Nanobody variants against large ribosomal subunit protein bL21

The target was the bacterial large ribosomal subunit protein bL21.

Target sequence: MFAVIRTGGKQYRVAKDDVIVVEKLAGKEGSAVTFKDVVMSGDGSAVKVGKDLAGLTVTGKLVKTEKGDKVVVFKKRRRNTYRRRRGHRQEESHVQITAIGGQK

Starting nanobody, numbered sequentially along the chain: QVQLVESGGGVVQPGRSLRLSCAASGFTSDDYFMGWYRQAPGKQRELVAYIISSHREGRYADSVKGRFTISRDNSKNTMYLQMNSLKPEDTAVYYCARQDDDGLSETYWGQGTQVTVSS

In silico complex, binder last:
Amino acid sequence: MFAVIRTGGKQYRVAKDDVIVVEKLAGKEGSAVTFKDVVMSGDGSAVKVGKDLAGLTVTGKLVKTEKGDKVVVFKKRRRNTYRRRRGHRQEESHVQITAIGGQK
Amino acid sequence: QVQLVESGGGVVQPGRSLRLSCAASGFTSDDYFMGWYRQAPGKQRELVAYIISSHREGRYADSVKGRFTISRDNSKNTMYLQMNSLKPEDTAVYYCARQDDDGLSETYWGQGTQVTVSS
Repeated sequence: MFAVIRTGGKQYRVAKDDVIVVEKLAGKEGSAVTFKDVVMSGDGSAVKVGKDLAGLTVTGKLVKTEKGDKVVVFKKRRRNTYRRRRGHRQEESHVQITAIGGQK
Repeated sequence: QVQLVESGGGVVQPGRSLRLSCAASGFTSDDYFMGWYRQAPGKQRELVAYIISSHREGRYADSVKGRFTISRDNSKNTMYLQMNSLKPEDTAVYYCARQDDDGLSETYWGQGTQVTVSS
């Protein structure tokens, strides 16, 4: 069973036990996270969207929040210092998915 | 096309070490998650350690911090889990997993390798 969630302006295909990296979320490491903006869900051949989702949510555990860092390998001379826009790394949260709609 | 193959499991006494390997083939993305999970009999599968391709350092479950080290050899497309100071509670089937492309790809799982720590 999987779901597609929307958070931080991006979509993520998730299944139980997956780790996703999303825009910073509030909360302490180890705390529960709920994603309410679910775009679709599926269990192989059956897909649910819109009203068929019936308020389905996705829950996870906040594993870590930290600043992201890019390691630019083979194109680095051309792009390696392109961070001149204030030079900031965006904070990211690592979330392990624990349940989709209360099901495993 | 894509494949994950774990190796390095076995039976060891408490306090000993093992090194697990996960050879990845057929993957083309430079943006990925790779991780080690484990499942003991009658328990749920738990995340042990992982690497995000954009980060240099691995992340660890509290139960293994200071004892386990995850690493990757990009030239061989192989991820490793160095497991030191093994305890009976580390006994489990260990799985590697990989997910590409910002979570748009399905997660791929290896077949698992058994680690048994017993006296």

All structures and binding outcomes described here were computed, and none was checked by experiment.

The first candidate carried F33W in CDR1 of the binder and ranked lower than the starting design. Neither the phenylalanine nor the larger tryptophan version could be placed reliably on the target, so there were no contacts to explain the difference.

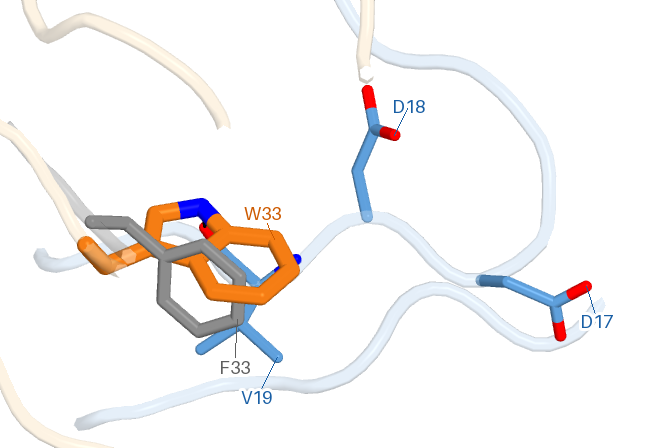
F33W beside target Asp17, Asp18 and Val19, with the old side chain in gray, the new one in orange and target residues in blue. These views use one predicted model apiece and draw its polar contacts as dashes; the discussion ignores those that don't recur across predictions.

G103P, in CDR3, was predicted to boost binding and gave the best design so far. The nanobody now took up a defined position, with Pro103 resting against target Tyr12 and forming a main-chain hydrogen bond to the backbone of target Arg13. Glycine is very flexible and has no side chain, so replacing it probably steadied the loop and gave the tyrosine ring a surface to meet.

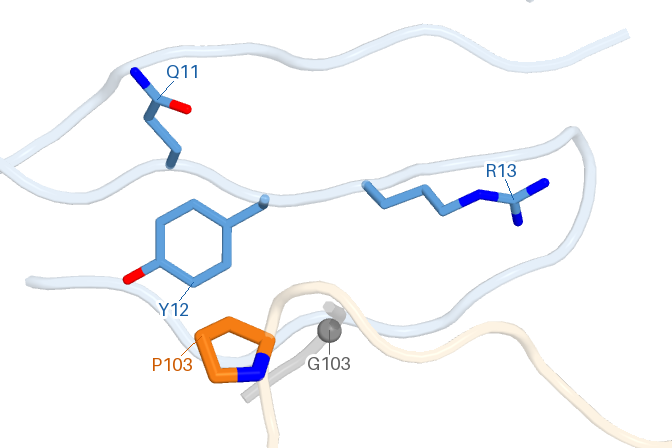
G103P with target Gln11, Tyr12 and Arg13.

Adding Q99S, L104Y and E106H to CDR3 made a far poorer predicted binder. Beforehand, binder Gln99 had only grazed the target, Leu104 had lain against target Gln11 and Tyr12, and Glu106 had formed a salt bridge with target Arg13. The candidate had no dependable binding mode. Removing the negative charge may have contributed, but the effects of the changes could not be separated.

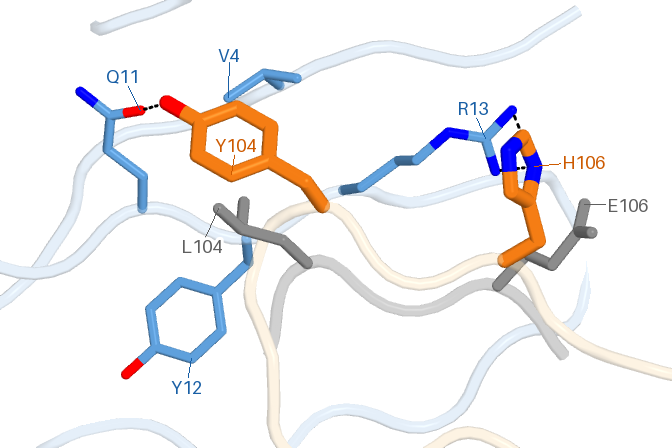
L104Y and E106H near target Val4, Gln11, Tyr12 and Arg13.

With F33Y in CDR1 and Y50S and I52P in CDR2, the modelled interaction became much weaker. Binder Phe33 had covered target Val19, Ile52 had met target His94, and Tyr50 had leaned on target Val63 and His94 while hydrogen bonding to the histidine. No reliable complex remained. Serine lacks the reach of tyrosine and proline can distort a strand, so either could have undermined this patch.

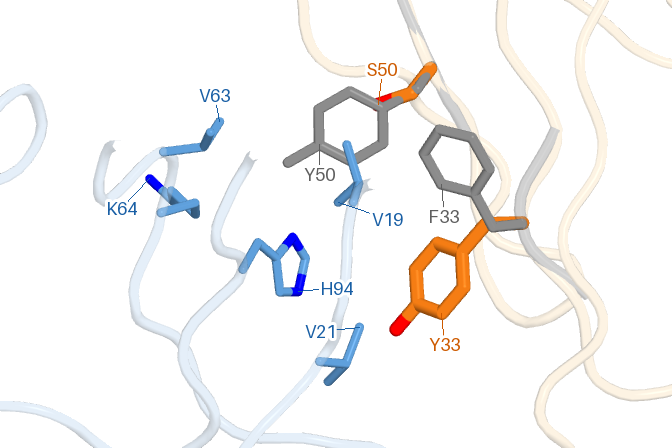
F33Y and Y50S laid onto the earlier design's pose, with target Val19, Val21, Val63, Lys64 and His94.

I52H on its own also ranked far lower than the best design so far. The isoleucine had been in contact with target His94, whereas the histidine version could not be positioned with any certainty. A flat, polar ring may fit this space less well than a branched aliphatic side chain.

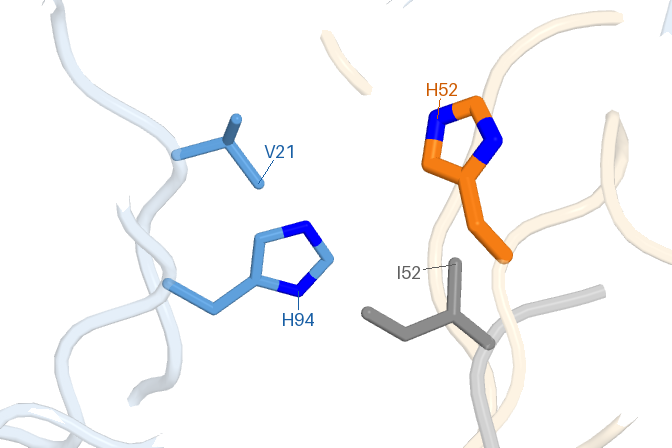
I52H next to target Val21 and His94.

The combination of F33R, H55R and D101S was a better predicted binder and was carried forward. In CDR2, His55 had hydrogen bonded to target Glu66, while Arg55 formed salt bridges with target Glu66, Asp69 and Glu92 and lay against Gly68. A long, positively charged side chain appeared well matched to this acidic cluster. Binder residue 33 exchanged its nonpolar contact with target Val19 for a hydrogen bond to that residue's backbone, and binder residue 101 made no lasting contact in either form.

Elsewhere, binder Leu47 and Tyr50 gained contact with target Val19, as did binder Arg59 with target His94. Binder Ile52 drew away from His94, and Glu106 lost its salt bridge to target Arg13. This candidate alone could not show which change was responsible for the gain.

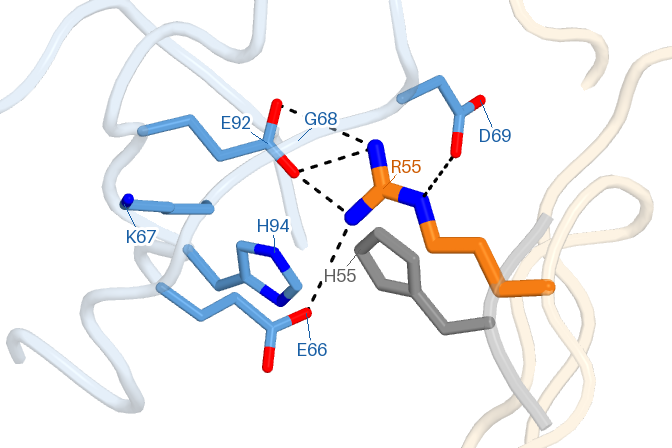
H55R among target Glu66, Lys67, Gly68, Asp69, Glu92 and His94.

S54Y, Q99F and P103Q together were predicted to diminish binding sharply. Binder Ser54 had hydrogen bonded to target Asp69, Gln99 had sat loosely by target Arg13, Asp18 and Val19, and Pro103 had engaged target Tyr12 and Arg13. The candidate found no settled position. Bulky aromatic rings may have crowded these polar sites, although no single change could be blamed.

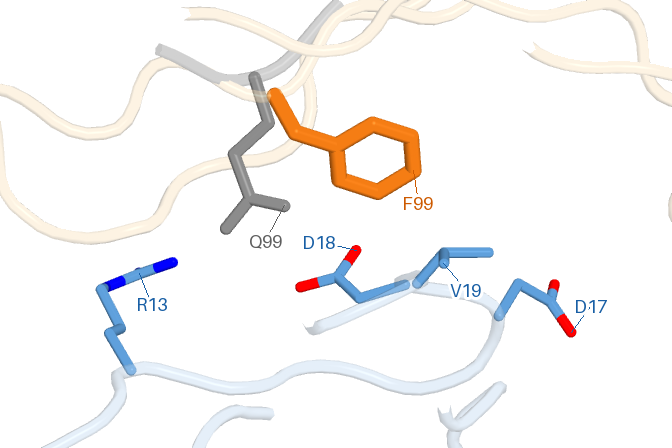
Q99F superimposed on the earlier design's pose, with target Arg13, Asp17, Asp18 and Val19.

The single change Q99R strengthened the modelled interaction and became part of the best design so far. Where glutamine had merely brushed the surface, Arg99 formed a salt bridge with target Asp18 and a hydrogen bond to the backbone of target Arg13. The added reach and charge apparently outweighed the accompanying losses: binder Arg33 gave up its hydrogen bond to target Val19, Tyr50 left the same valine, and Glu106 loosened its contact with target Arg13.

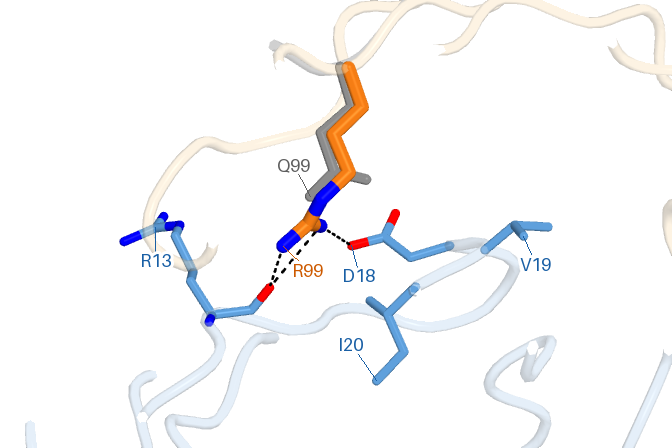
Q99R with target Arg13, Asp18, Val19 and Ile20.

A candidate bearing Y50R ranked lower. The arginine kept the tyrosine's contact and hydrogen bond with target His94 and added a salt bridge to target Glu66, but no longer touched Val63. The nanobody also shifted. Its Tyr37 moved from target Asp17 to Val19, its Gln44 lost a hydrogen bond to target Lys16, and the backbone of its Arg45 gained one to target Gln96. The extra charge pair seemingly did not compensate for losing the aromatic ring's fit.

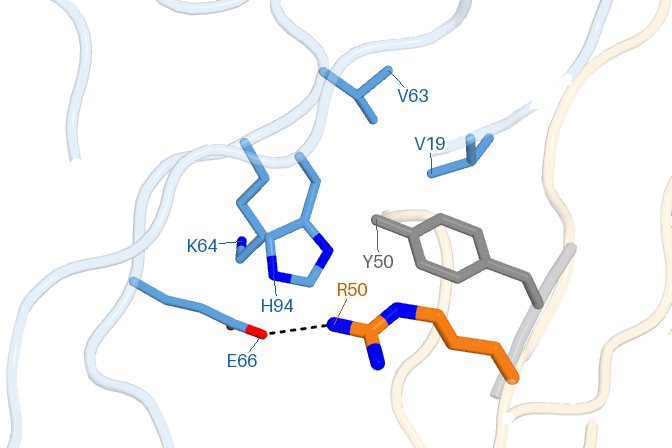
Y50R near target Val19, Val63, Lys64, Glu66 and His94.

Pairing Y50L with P103W produced a much poorer predicted binder. The contacts of binder Tyr50 with target Val63 and His94, and of Pro103 with target Tyr12 and Arg13, gave way to an ill-defined complex. Leucine cannot make the tyrosine's side-chain hydrogen bond, and tryptophan may have been too broad for the loop site, but neither was tested alone.

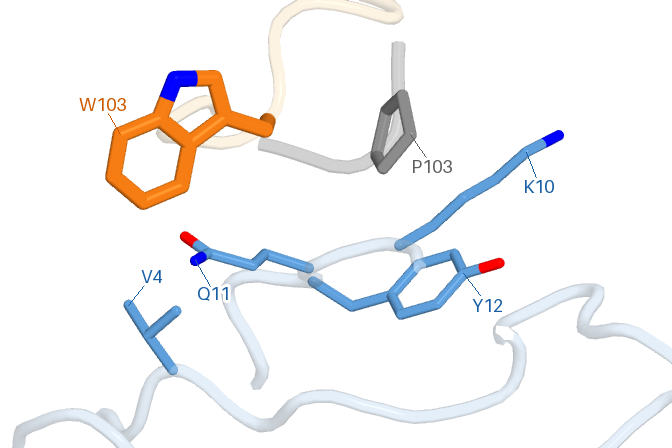
P103W beside target Val4, Lys10, Gln11 and Tyr12.

When R99W, E106Q and T107Y were introduced in CDR3, the modelled interaction weakened greatly. Binder Arg99 and Thr107 had both held target Asp18, through a salt bridge and a hydrogen bond respectively, while Glu106 had been only marginally in touch with target Arg13. The candidate had no trustworthy placement, plausibly because large aromatic groups had replaced the aspartate's partners.

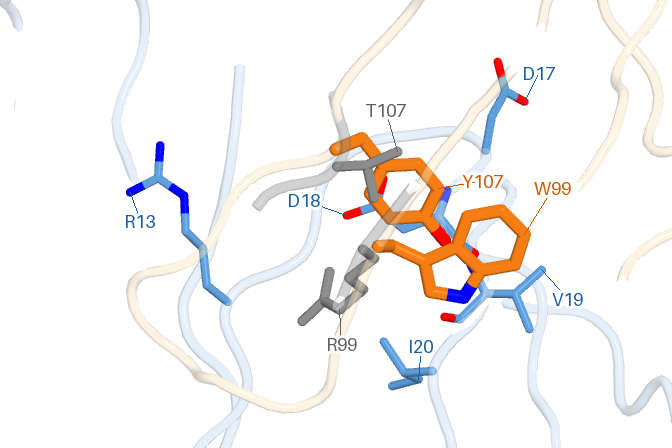
T107Y and R99W laid onto the earlier design's pose, with target Arg13, Asp17, Asp18, Val19 and Ile20.

The charge reversal R99E ranked far below the best design so far. It removed the side chain that had bonded to target Asp18 and the Arg13 backbone, and the binding position became uncertain. Glutamate would be expected to repel Asp18. This reading fitted the order of the single variants at this site, with arginine ahead of neutral glutamine and the acid unable to sustain a defined complex.

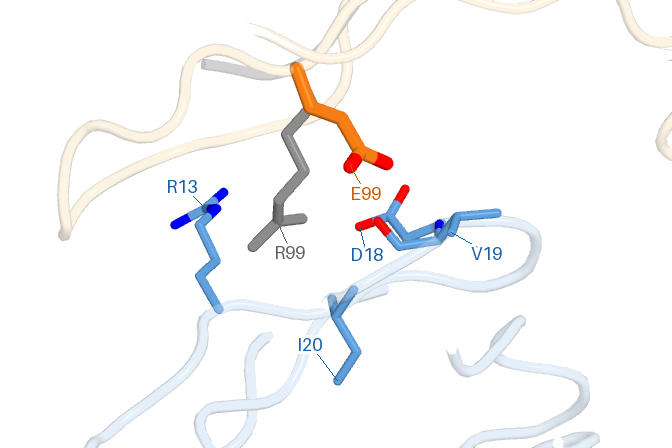
R99E superimposed on the earlier design's pose, with target Arg13, Asp18, Val19 and Ile20.

R33F, L104Y and E106T left predicted binding essentially unchanged and were not retained. Binder residue 33 moved from target Val21 to Val19. Tyr104 reached target Val4 and hydrogen bonded to Gln11, replacing the leucine's contacts with Gln11 and Tyr12, while Thr106 skimmed target Arg13 as the glutamate had.

Binder Arg55 lay closer against target Glu66, but it and Ser54 lost their bonds to target Asp69. Binder Leu47 left target Val19, and Arg59 approached the like-charged target Lys64. These gains and losses may have cancelled out.

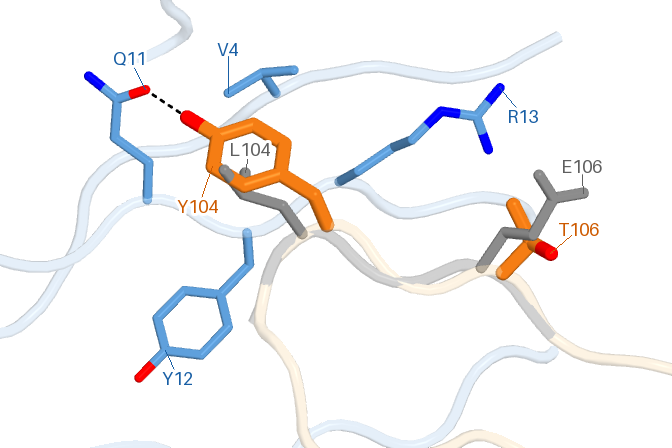
L104Y and E106T with target Val4, Gln11, Tyr12 and Arg13.

R55H, which restored the starting residue, was predicted to diminish binding substantially. Histidine offered a hydrogen bond to target Asp69 in place of the arginine's salt bridges with Glu66, Asp69 and Glu92 and its contact with Gly68. Made alone, this change showed that Arg55 mattered in its own right, probably because the shorter, largely uncharged histidine cannot span the acidic cluster.

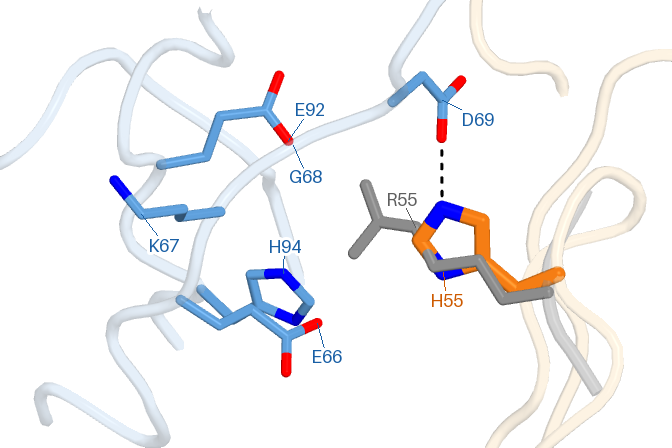
R55H among target Glu66, Lys67, Gly68, Asp69, Glu92 and His94.

The candidate combining R33F, R99I and L104S was a far poorer predicted binder. Binder Arg33 had contacted target Val21, Arg99 had bonded to target Arg13 and Asp18, and Leu104 had covered target Gln11 and Tyr12. No clear binding mode survived. Since Phe33 had been tolerated in other designs, the lost charge at 99 and the reduced nonpolar surface at 104 were the likelier causes.

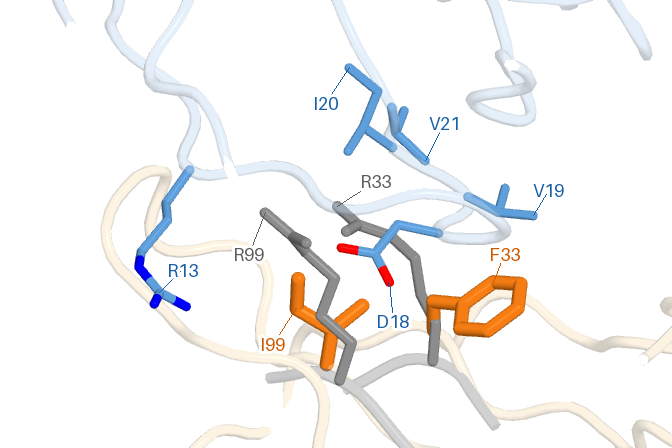
R99I and R33F near target Arg13, Asp18, Val19, Ile20 and Val21.

With R33L and P103R, the modelled interaction grew stronger, and both changes were kept. Leu33 settled against target Val19, a natural nonpolar pairing, where the arginine had touched Val21. Arg103 preserved the proline's contact with target Tyr12 and its main-chain hydrogen bond with Arg13, so that bond did not require a proline ring. It also extended along target Lys10 and hydrogen bonded to the backbone of Gln11.

Binder Arg99 gained contact with target Ile20, and Glu106 recovered its salt bridge with target Arg13. Against this, binder Gln44 lost its hydrogen bond to target Lys16, and Arg59 came near the positive charge of target Lys64. The benefit could not be assigned to either change alone.

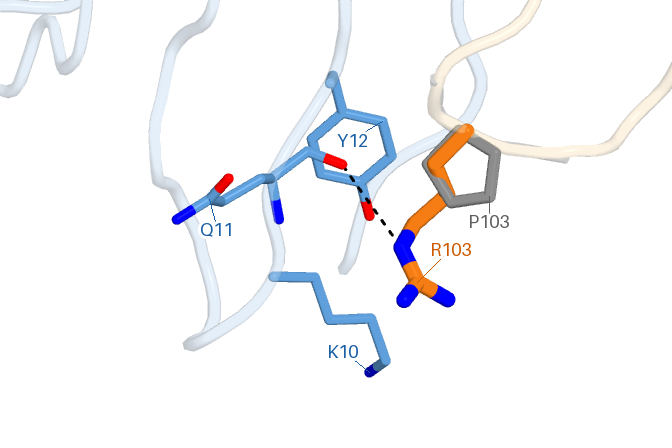
P103R beside target Lys10, Gln11 and Tyr12.

A candidate with I52N, R103W and T107W ranked much lower. Binder Ile52 had lightly touched target Val21 and His94, Arg103 had run along the target strand from Lys10 to Arg13, and Thr107 had hydrogen bonded to target Asp18. The nanobody could no longer be placed reliably. The tryptophans may have crowded the CDR3 contacts, though the polar residue at 52 could also have contributed.

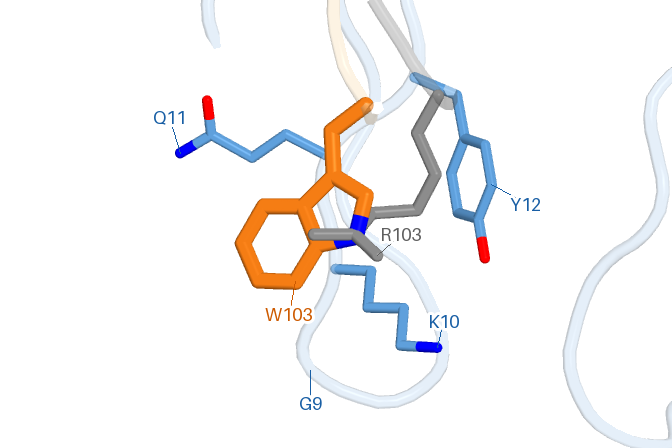
R103W with target Gly9, Lys10, Gln11 and Tyr12.

The best design overall was the one obtained with R33L and P103R. It differed from the start by F33L, H55R, Q99R, D101S and G103R, ranked far higher, and had a confidently predicted interface.

Its sequence: QVQLVESGGGVVQPGRSLRLSCAASGFTSDDYLMGWYRQAPGKQRELVAYIISSRREGRYADSVKGRFTISRDNSKNTMYLQMNSLKPEDTAVYYCARRDSDRLSETYWGQGTQVTVSS

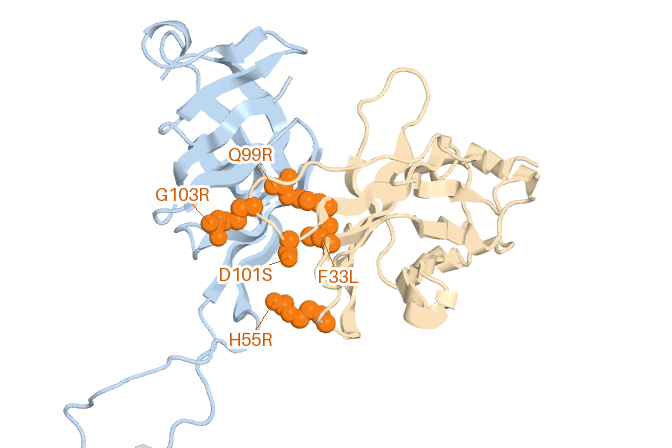
The whole complex, with the target in pale blue, the binder in pale orange and the side chains that differ from the start as orange spheres.

Taken together, the predictions favored long, positively charged side chains facing the target's acidic sites. The clearest cases, each supported by single changes, were binder Arg55 at target Glu66, Asp69 and Glu92, and binder Arg99 at target Asp18. They also favored a CDR3 lying along the target strand from Lys10 to Arg13, with proline or, alongside Leu33, arginine at position 103. Tyrosine was preferred at binder position 50, against target Val63 and His94, and isoleucine at 52. Position 33 was more permissive, with leucine on target Val19 in the best design. Further support came from binder Leu104 on target Gln11 and Tyr12, the small hydroxyl side chains of Ser54 and Thr107 at target Asp69 and Asp18 respectively, and framework Tyr37, Arg45 and Trp109 around target Asp17.

The predictions disfavored glycine at binder position 103, glutamate at 99, histidine at 52 or 55, arginine at 50 and, in the starting design, tryptophan at 33. Every combination that removed Tyr50 or put a large aromatic residue at 54, 99, 103 or 107 also ranked far lower, although those changes were never assessed individually.